# Shaping a minibinder for a PNKP phosphatase domain

Our target is a protein from Actinomycetota that contains a polynucleotide kinase (PNKP) phosphatase domain. The sequence we use may be just one domain of it.

Here is the target: MQIDLSGRPKNWIINEKVSINETAIIFDIDGVLADASLRQHFLDRPRRDWDGFFNAAGDDPLIKEMGTLMTLIDPQFSFILMTGRPSSIADLTVAWLATNNLRWDLLITRNWGDYSRAREFKALETNQLLGMNFEIVLAFEDDKRNVEMFRENGVPCIYIESGYY

And here is the starting binder, 71 residues long: MDEVAKKFLDFAEHETEARGIEFDLNNPKNKAIFDEYAEKTRELVKDDDDADESVALLLMYLAEDIRKANQ

The site is mostly loops. It offers the aromatic side chains of W50, F54, W112 and Y115, several arginines, including R47, R110 and R117, and the acidic D49 and D51. The binder faces it with three helices and a loop.

Every structure and outcome here is a computed prediction, untested by experiment. In each trial we mutate the best design so far, which I'll call the parent.

## Helix 1 and the target's R47 and D51

Trial 1 is H to F at position 14, which is predicted to preserve the parent's affinity. Either ring lies against the target's R47, so in this setting they seem interchangeable. We keep the parent.

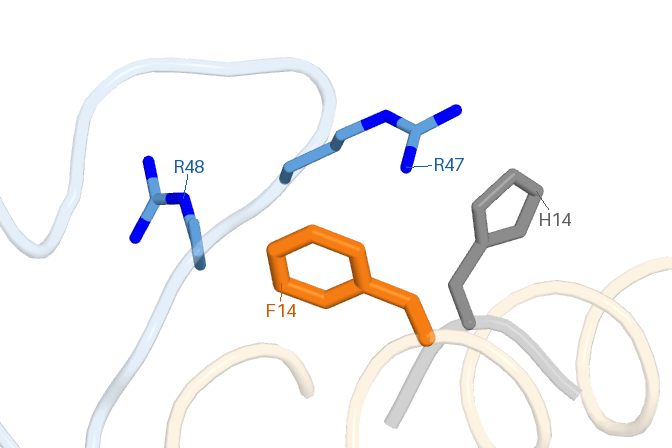
H to F at position 14 beside target R47 and R48, with the old side chain gray, the new one orange and target residues blue. Only one of the repeated predictions is pictured each time, with dashes for its possible hydrogen bonds; a bond that most other predictions lack is treated as absent in the text.

In trial 2, the model says A to E at position 18 leaves the interface about as strong. Neither residue makes a lasting contact with the target, and the parent stays.

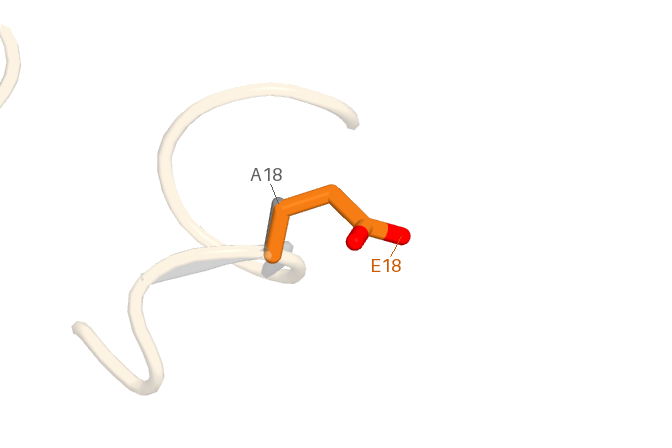
A to E at position 18, with the old binder laid onto the new pose and no target residue near enough to draw.

Trial 3, R to A at position 19, ranks level with the parent for predicted binding. A salt bridge to the target's D51 disappears, apparently at little cost, as often happens with exposed ion pairs. We keep the arginine.

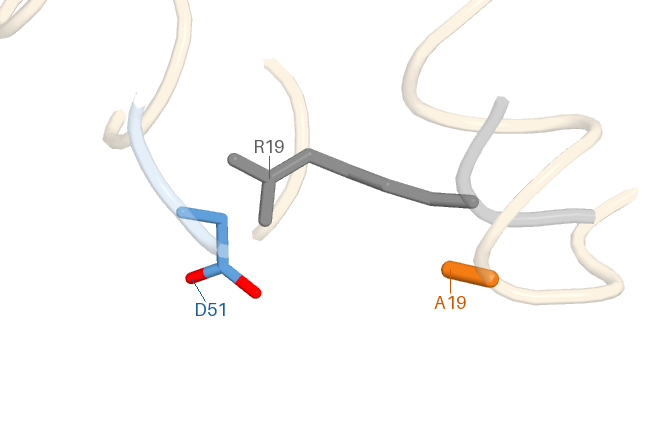
R to A at position 19, with target D51.

## Helices 2 and 3 and the loop between them

Trial 4 combines K to P at position 40 with Y to S at position 61, and predicted binding drops sharply. In the parent, K40 rests on the target's Y115, while Y61 lies along target W112, G113 and D114 and hydrogen bonds to the backbone there. The variant cannot be placed reliably. Proline may disrupt helix 2, and serine lacks tyrosine's reach, but we can't separate the two effects.

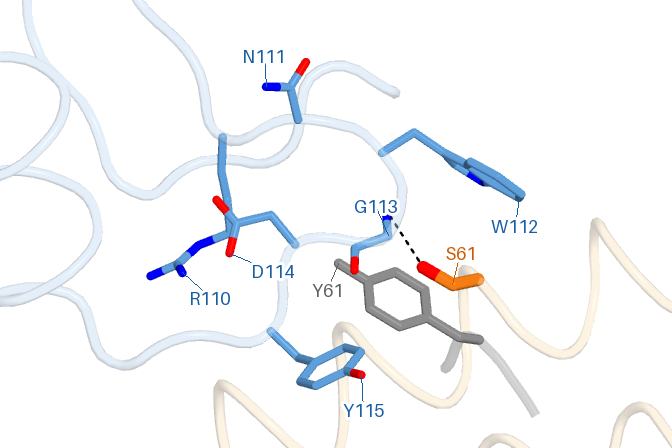
Y to S at position 61, with the target loop from R110 to Y115.

Trial 5, E to R at position 53, is predicted to reduce affinity greatly. The parent's glutamate forms a salt bridge with the target's R110. The variant has no dependable bound structure, but arginine facing arginine would plausibly turn attraction into repulsion.

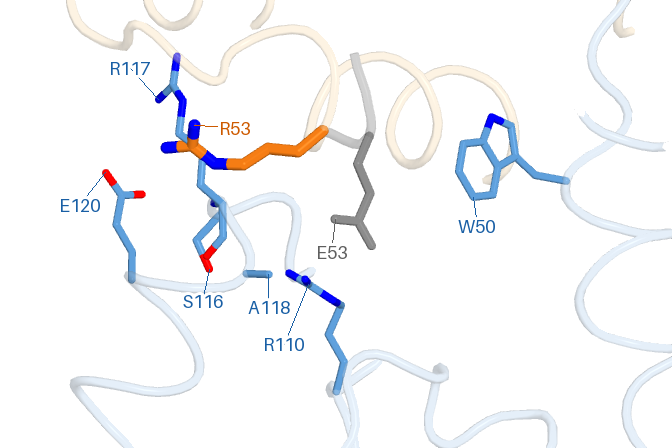
E to R at position 53, laid onto the parent's pose, near target W50, R110 and R117.

In trial 6, the model says A to S at position 56 badly weakens the interface. Alanine sits against the target's W50, and with serine the binder's placement becomes uncertain. Perhaps a hydroxyl is costly to bury against that ring.

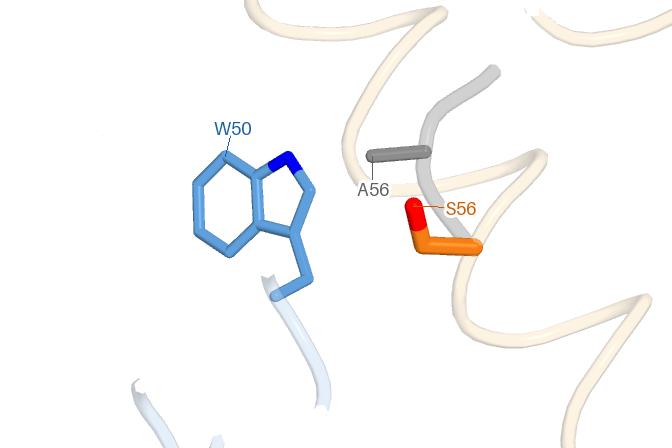
A to S at position 56, with target W50.

Trial 7, S to G at position 54, ranks far below the parent for predicted binding. Serine hydrogen bonds to the backbone of the target's Y115. Glycine has no hydroxyl and may also loosen helix 3, and either could explain why no clear binding mode emerges. None of these helix mutations goes forward.

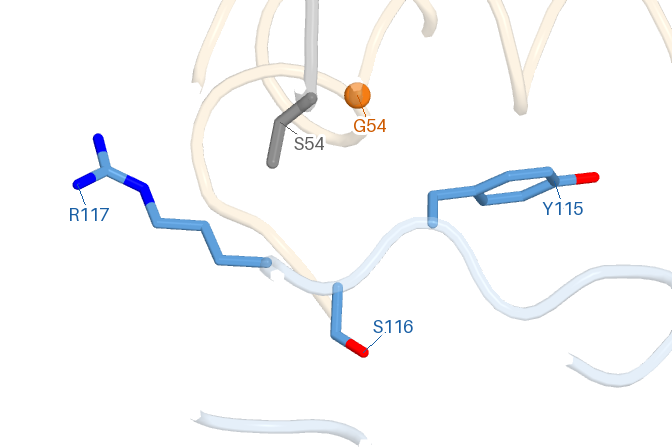
S to G at position 54, with target Y115, S116 and R117.

Following D to W at position 50, in trial 8, predicted binding is essentially unaltered. This binder loop residue gives up a salt bridge to the target's R145 and a backbone hydrogen bond to R117, and the new ring only grazes target R48 and W50. Meanwhile the binder's D52 switches its salt bridge from target R45 to R117, which may compensate. The parent stays.

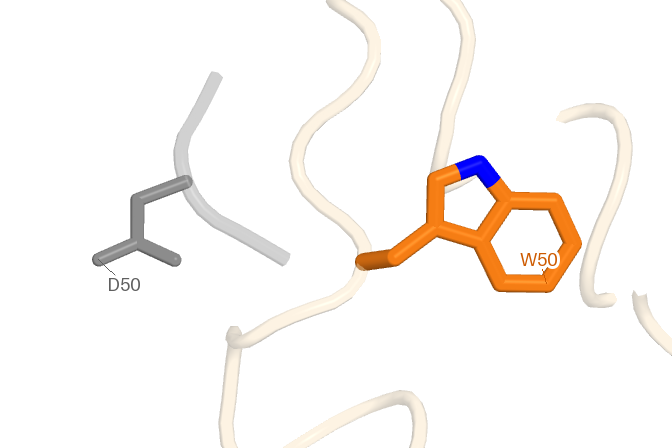
D to W at position 50, with the old binder laid onto the new pose and no target residue near enough to draw.

Trial 9, K to M at position 40, is predicted to preserve affinity. Both side chains lean on the target's Y115, suggesting that this contact uses lysine's carbon chain more than its charge. Our parent is still the starting design.

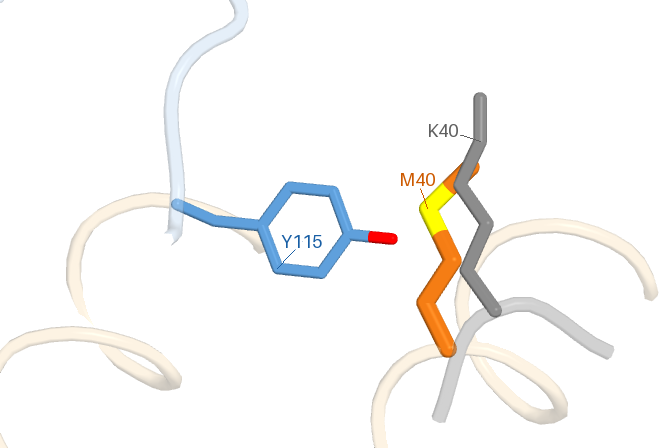
K to M at position 40, with target Y115.

## Helix 1 opposite the target's D51

In trial 10, the model says E to I at position 15 strengthens the interface. Glutamate only brushes the target's R48, whereas isoleucine settles against D51. The gain may come from that added packing, from removing a negative charge near an acidic residue, or both. This variant becomes the parent.

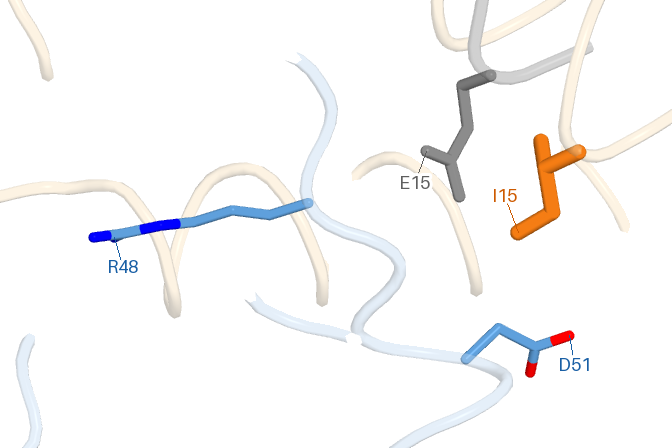
E to I at position 15, with target R48 and D51.

## The target's aromatic residues and R110

Trial 11 pairs E to M at position 53 with A to S at position 56, and ranks below the new parent for predicted binding. Both positions still touch the target's W50, but the salt bridge to R110 is gone. Serine alone is harmful in trial 6, so we can't assign the loss to methionine. The contacts don't explain why this drop is milder than that one.

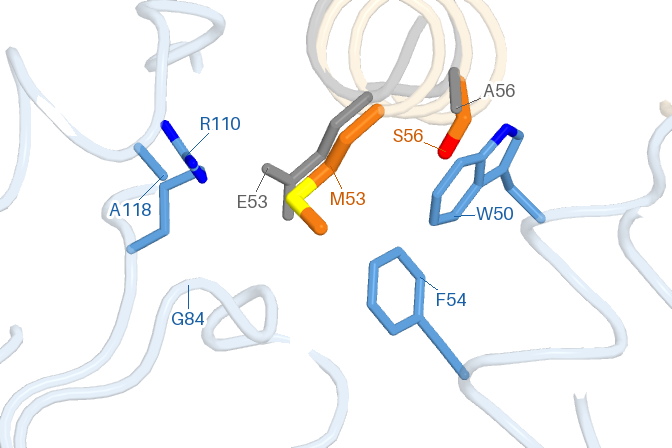
E to M at position 53 and A to S at position 56, near target W50, F54 and R110.

Trial 12 makes I to K at position 15 and Y to W at position 61, and predicted binding falls steeply. No trustworthy complex emerges, so we reason from the parent, where I15 meets target D51 and Y61 hydrogen bonds to the backbone of target N111, G113 and D114. Tryptophan is bulkier and lacks the hydroxyl, which makes it a suspect, but lysine may contribute too.

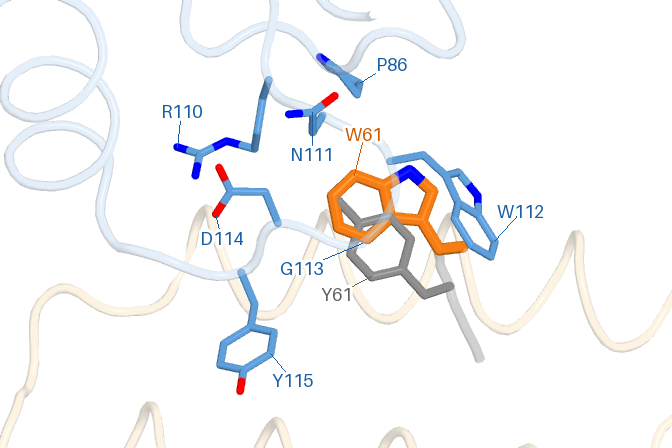
Y to W at position 61, with target P86 and the loop from R110 to Y115.

Trial 13, E to K at position 53 with L to E at position 58, is predicted to reduce affinity severely. The binding mode is unresolved. Judging from the parent, one mutation sets a positive charge against the target's R110, and the other puts a carboxylate where leucine covers target Y115. Either could be costly.

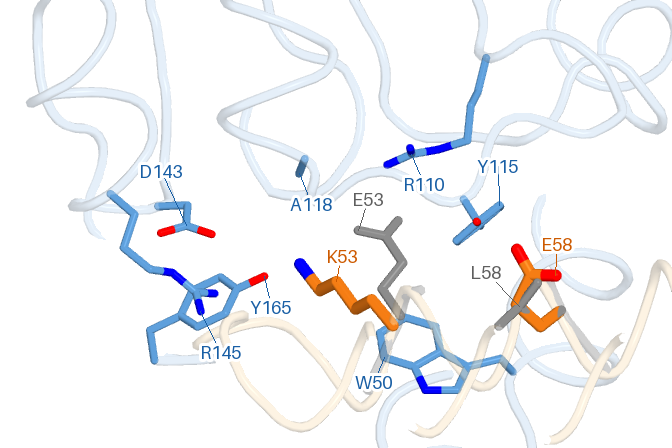
E to K at position 53 and L to E at position 58, laid onto the parent's pose, near target W50, R110 and Y115.

In trial 14, the model says L to M at position 58 weakens the interface. Both residues touch the target's Y115, so the contacts offer no explanation, though branched leucine may fit the ring better than flexible methionine. We stay with the parent from trial 10.

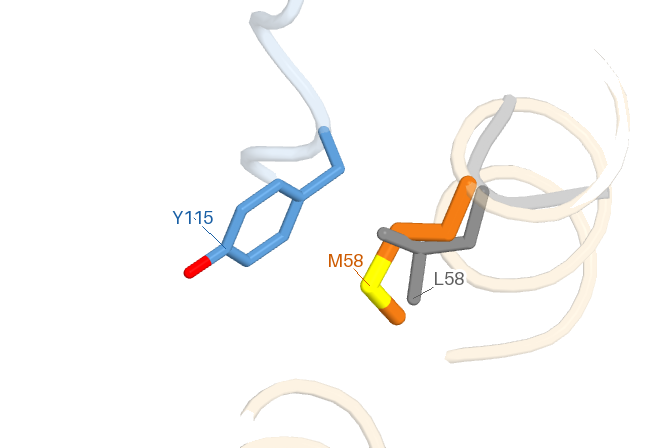
L to M at position 58, with target Y115.

## Helix 1 along the target's R47 loop

Trial 15 returns to H to F at position 14, and it ranks above the parent for predicted binding. Histidine touches the target's R47, while phenylalanine reaches both R47 and the target's D49. Elsewhere, binder D52 loses its salt bridge to target R45, and binder E53 its contact with target W50.

Remember that this mutation is neutral in trial 1. The two parents differ only at position 15, so the neighbouring isoleucine may help seat the ring. We carry F14 forward with I15.

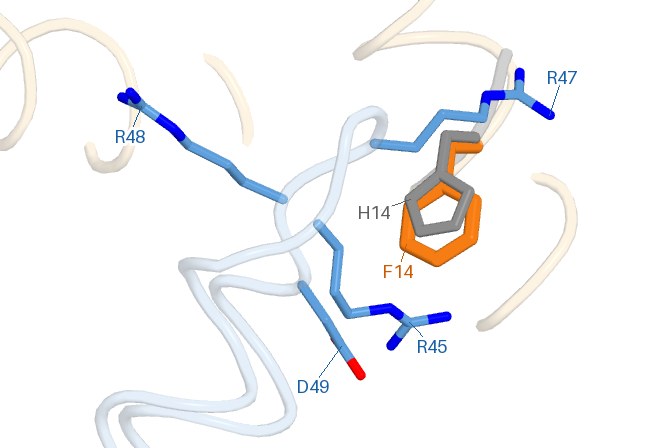
H to F at position 14, with target R45, R47, R48 and D49.

Following F to N at position 14, in trial 16, predicted binding is greatly reduced. Asparagine hardly reaches the target's R47, and the binder's D10 loses a backbone hydrogen bond to that residue. Arginine's flat, charged end stacks well on rings, which histidine and phenylalanine offer and asparagine does not. That may be the difference, and F14 stays.

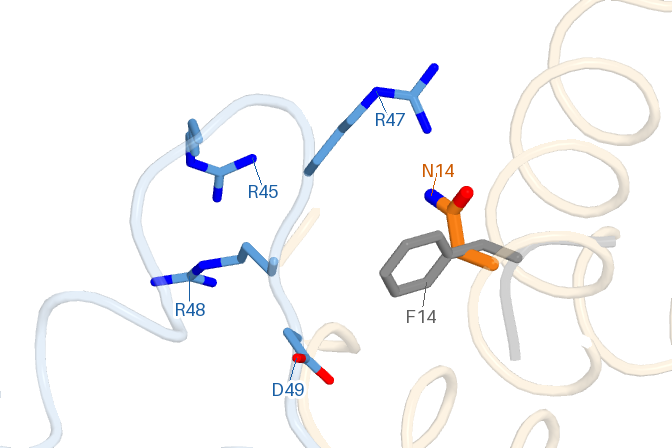
F to N at position 14, with target R45, R47, R48 and D49.

## Helix 3 and the target's tryptophans

Trial 17, A to G at position 56 with E to D at position 64, is predicted to enhance affinity. Glycine keeps only a faint contact with the target's W50. The shorter aspartate stays against target W112 and adds a hydrogen bond to it.

Other contacts shift too. Binder F11 meets target R47, E53 regains target W50, and Y61 hydrogen bonds to the backbone of target N111, while M60 leaves target P86. The bond to W112 is a tempting explanation, but glycine might also let the helix settle differently, and neither mutation is tested alone. Both enter the parent.

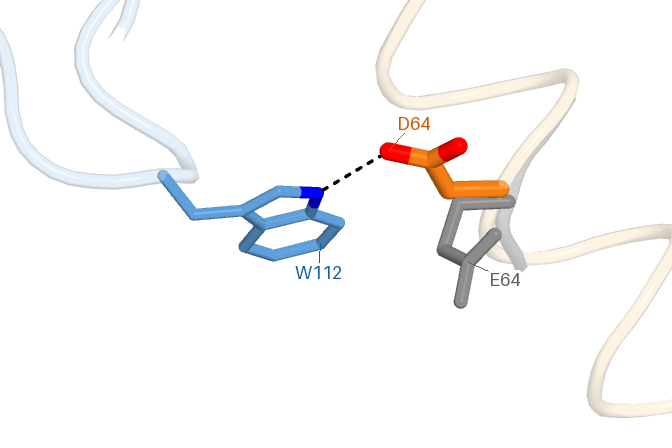
E to D at position 64, with target W112.

## Along helices 1 and 2

In trial 18, the model says F to L at position 11 leaves the interface intact. Leucine lies against the target's R47 as phenylalanine does, so a ring seems optional here. We keep the parent.

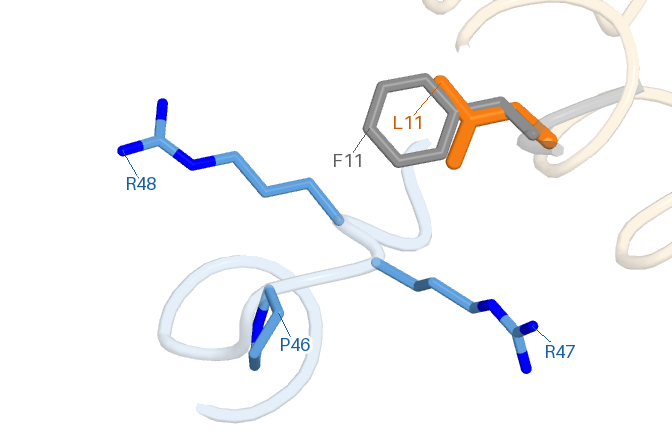
F to L at position 11, with target P46, R47 and R48.

Trial 19, E to D at position 36, ranks about equal to the parent for predicted binding. Neither acid engages the target consistently from this spot on helix 2, and the mutation is not kept.

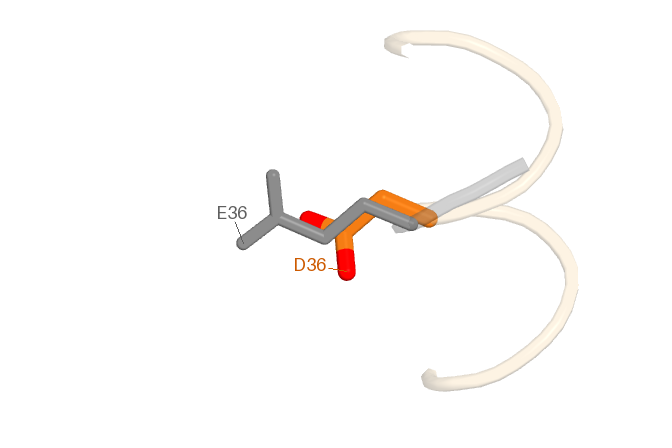
E to D at position 36, with no target residue near enough to draw.

## The whole interface

The best design overall comes from trial 17 and ranks far above the start for predicted binding. It carries H to F at position 14, E to I at position 15, A to G at position 56 and E to D at position 64.

Here is its sequence: MDEVAKKFLDFAEFITEARGIEFDLNNPKNKAIFDEYAEKTRELVKDDDDADESVGLLLMYLADDIRKANQ

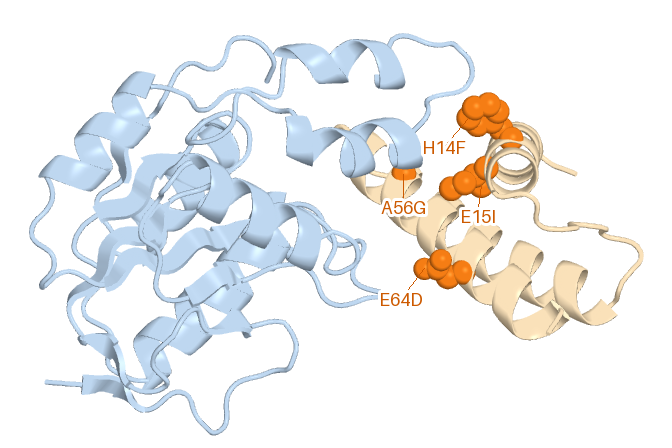
The final complex, with the target pale blue, the binder pale orange and side chains that differ from the start as orange spheres.

So what does this target want? On helix 3, the predictions favor glutamate at 53 to pair with target R110, serine at 54 to hydrogen bond to the backbone of Y115, and leucine at 58 against that tyrosine. They favor keeping tyrosine at 61 along the target's W112 loop, although it is only ever replaced alongside another mutation. Position 56 suits a tiny residue with no hydroxyl, and glycine there does best together with aspartate at 64. The binder's L57 and M60 add hydrophobic contacts but are untested.

On helix 1, the predictions favor phenylalanine at 14 against target R47, together with isoleucine at 15 against target D51. Binder positions 11, 18, 19, 36, 40 and 50 each tolerate the single mutation tried.

They argue against a positive charge at 53, glycine at 54, serine at 56, methionine at 58 and a small polar residue at 14. Proline at 40, lysine at 15 and glutamate at 58 are also suspect, though we see them only in double mutants.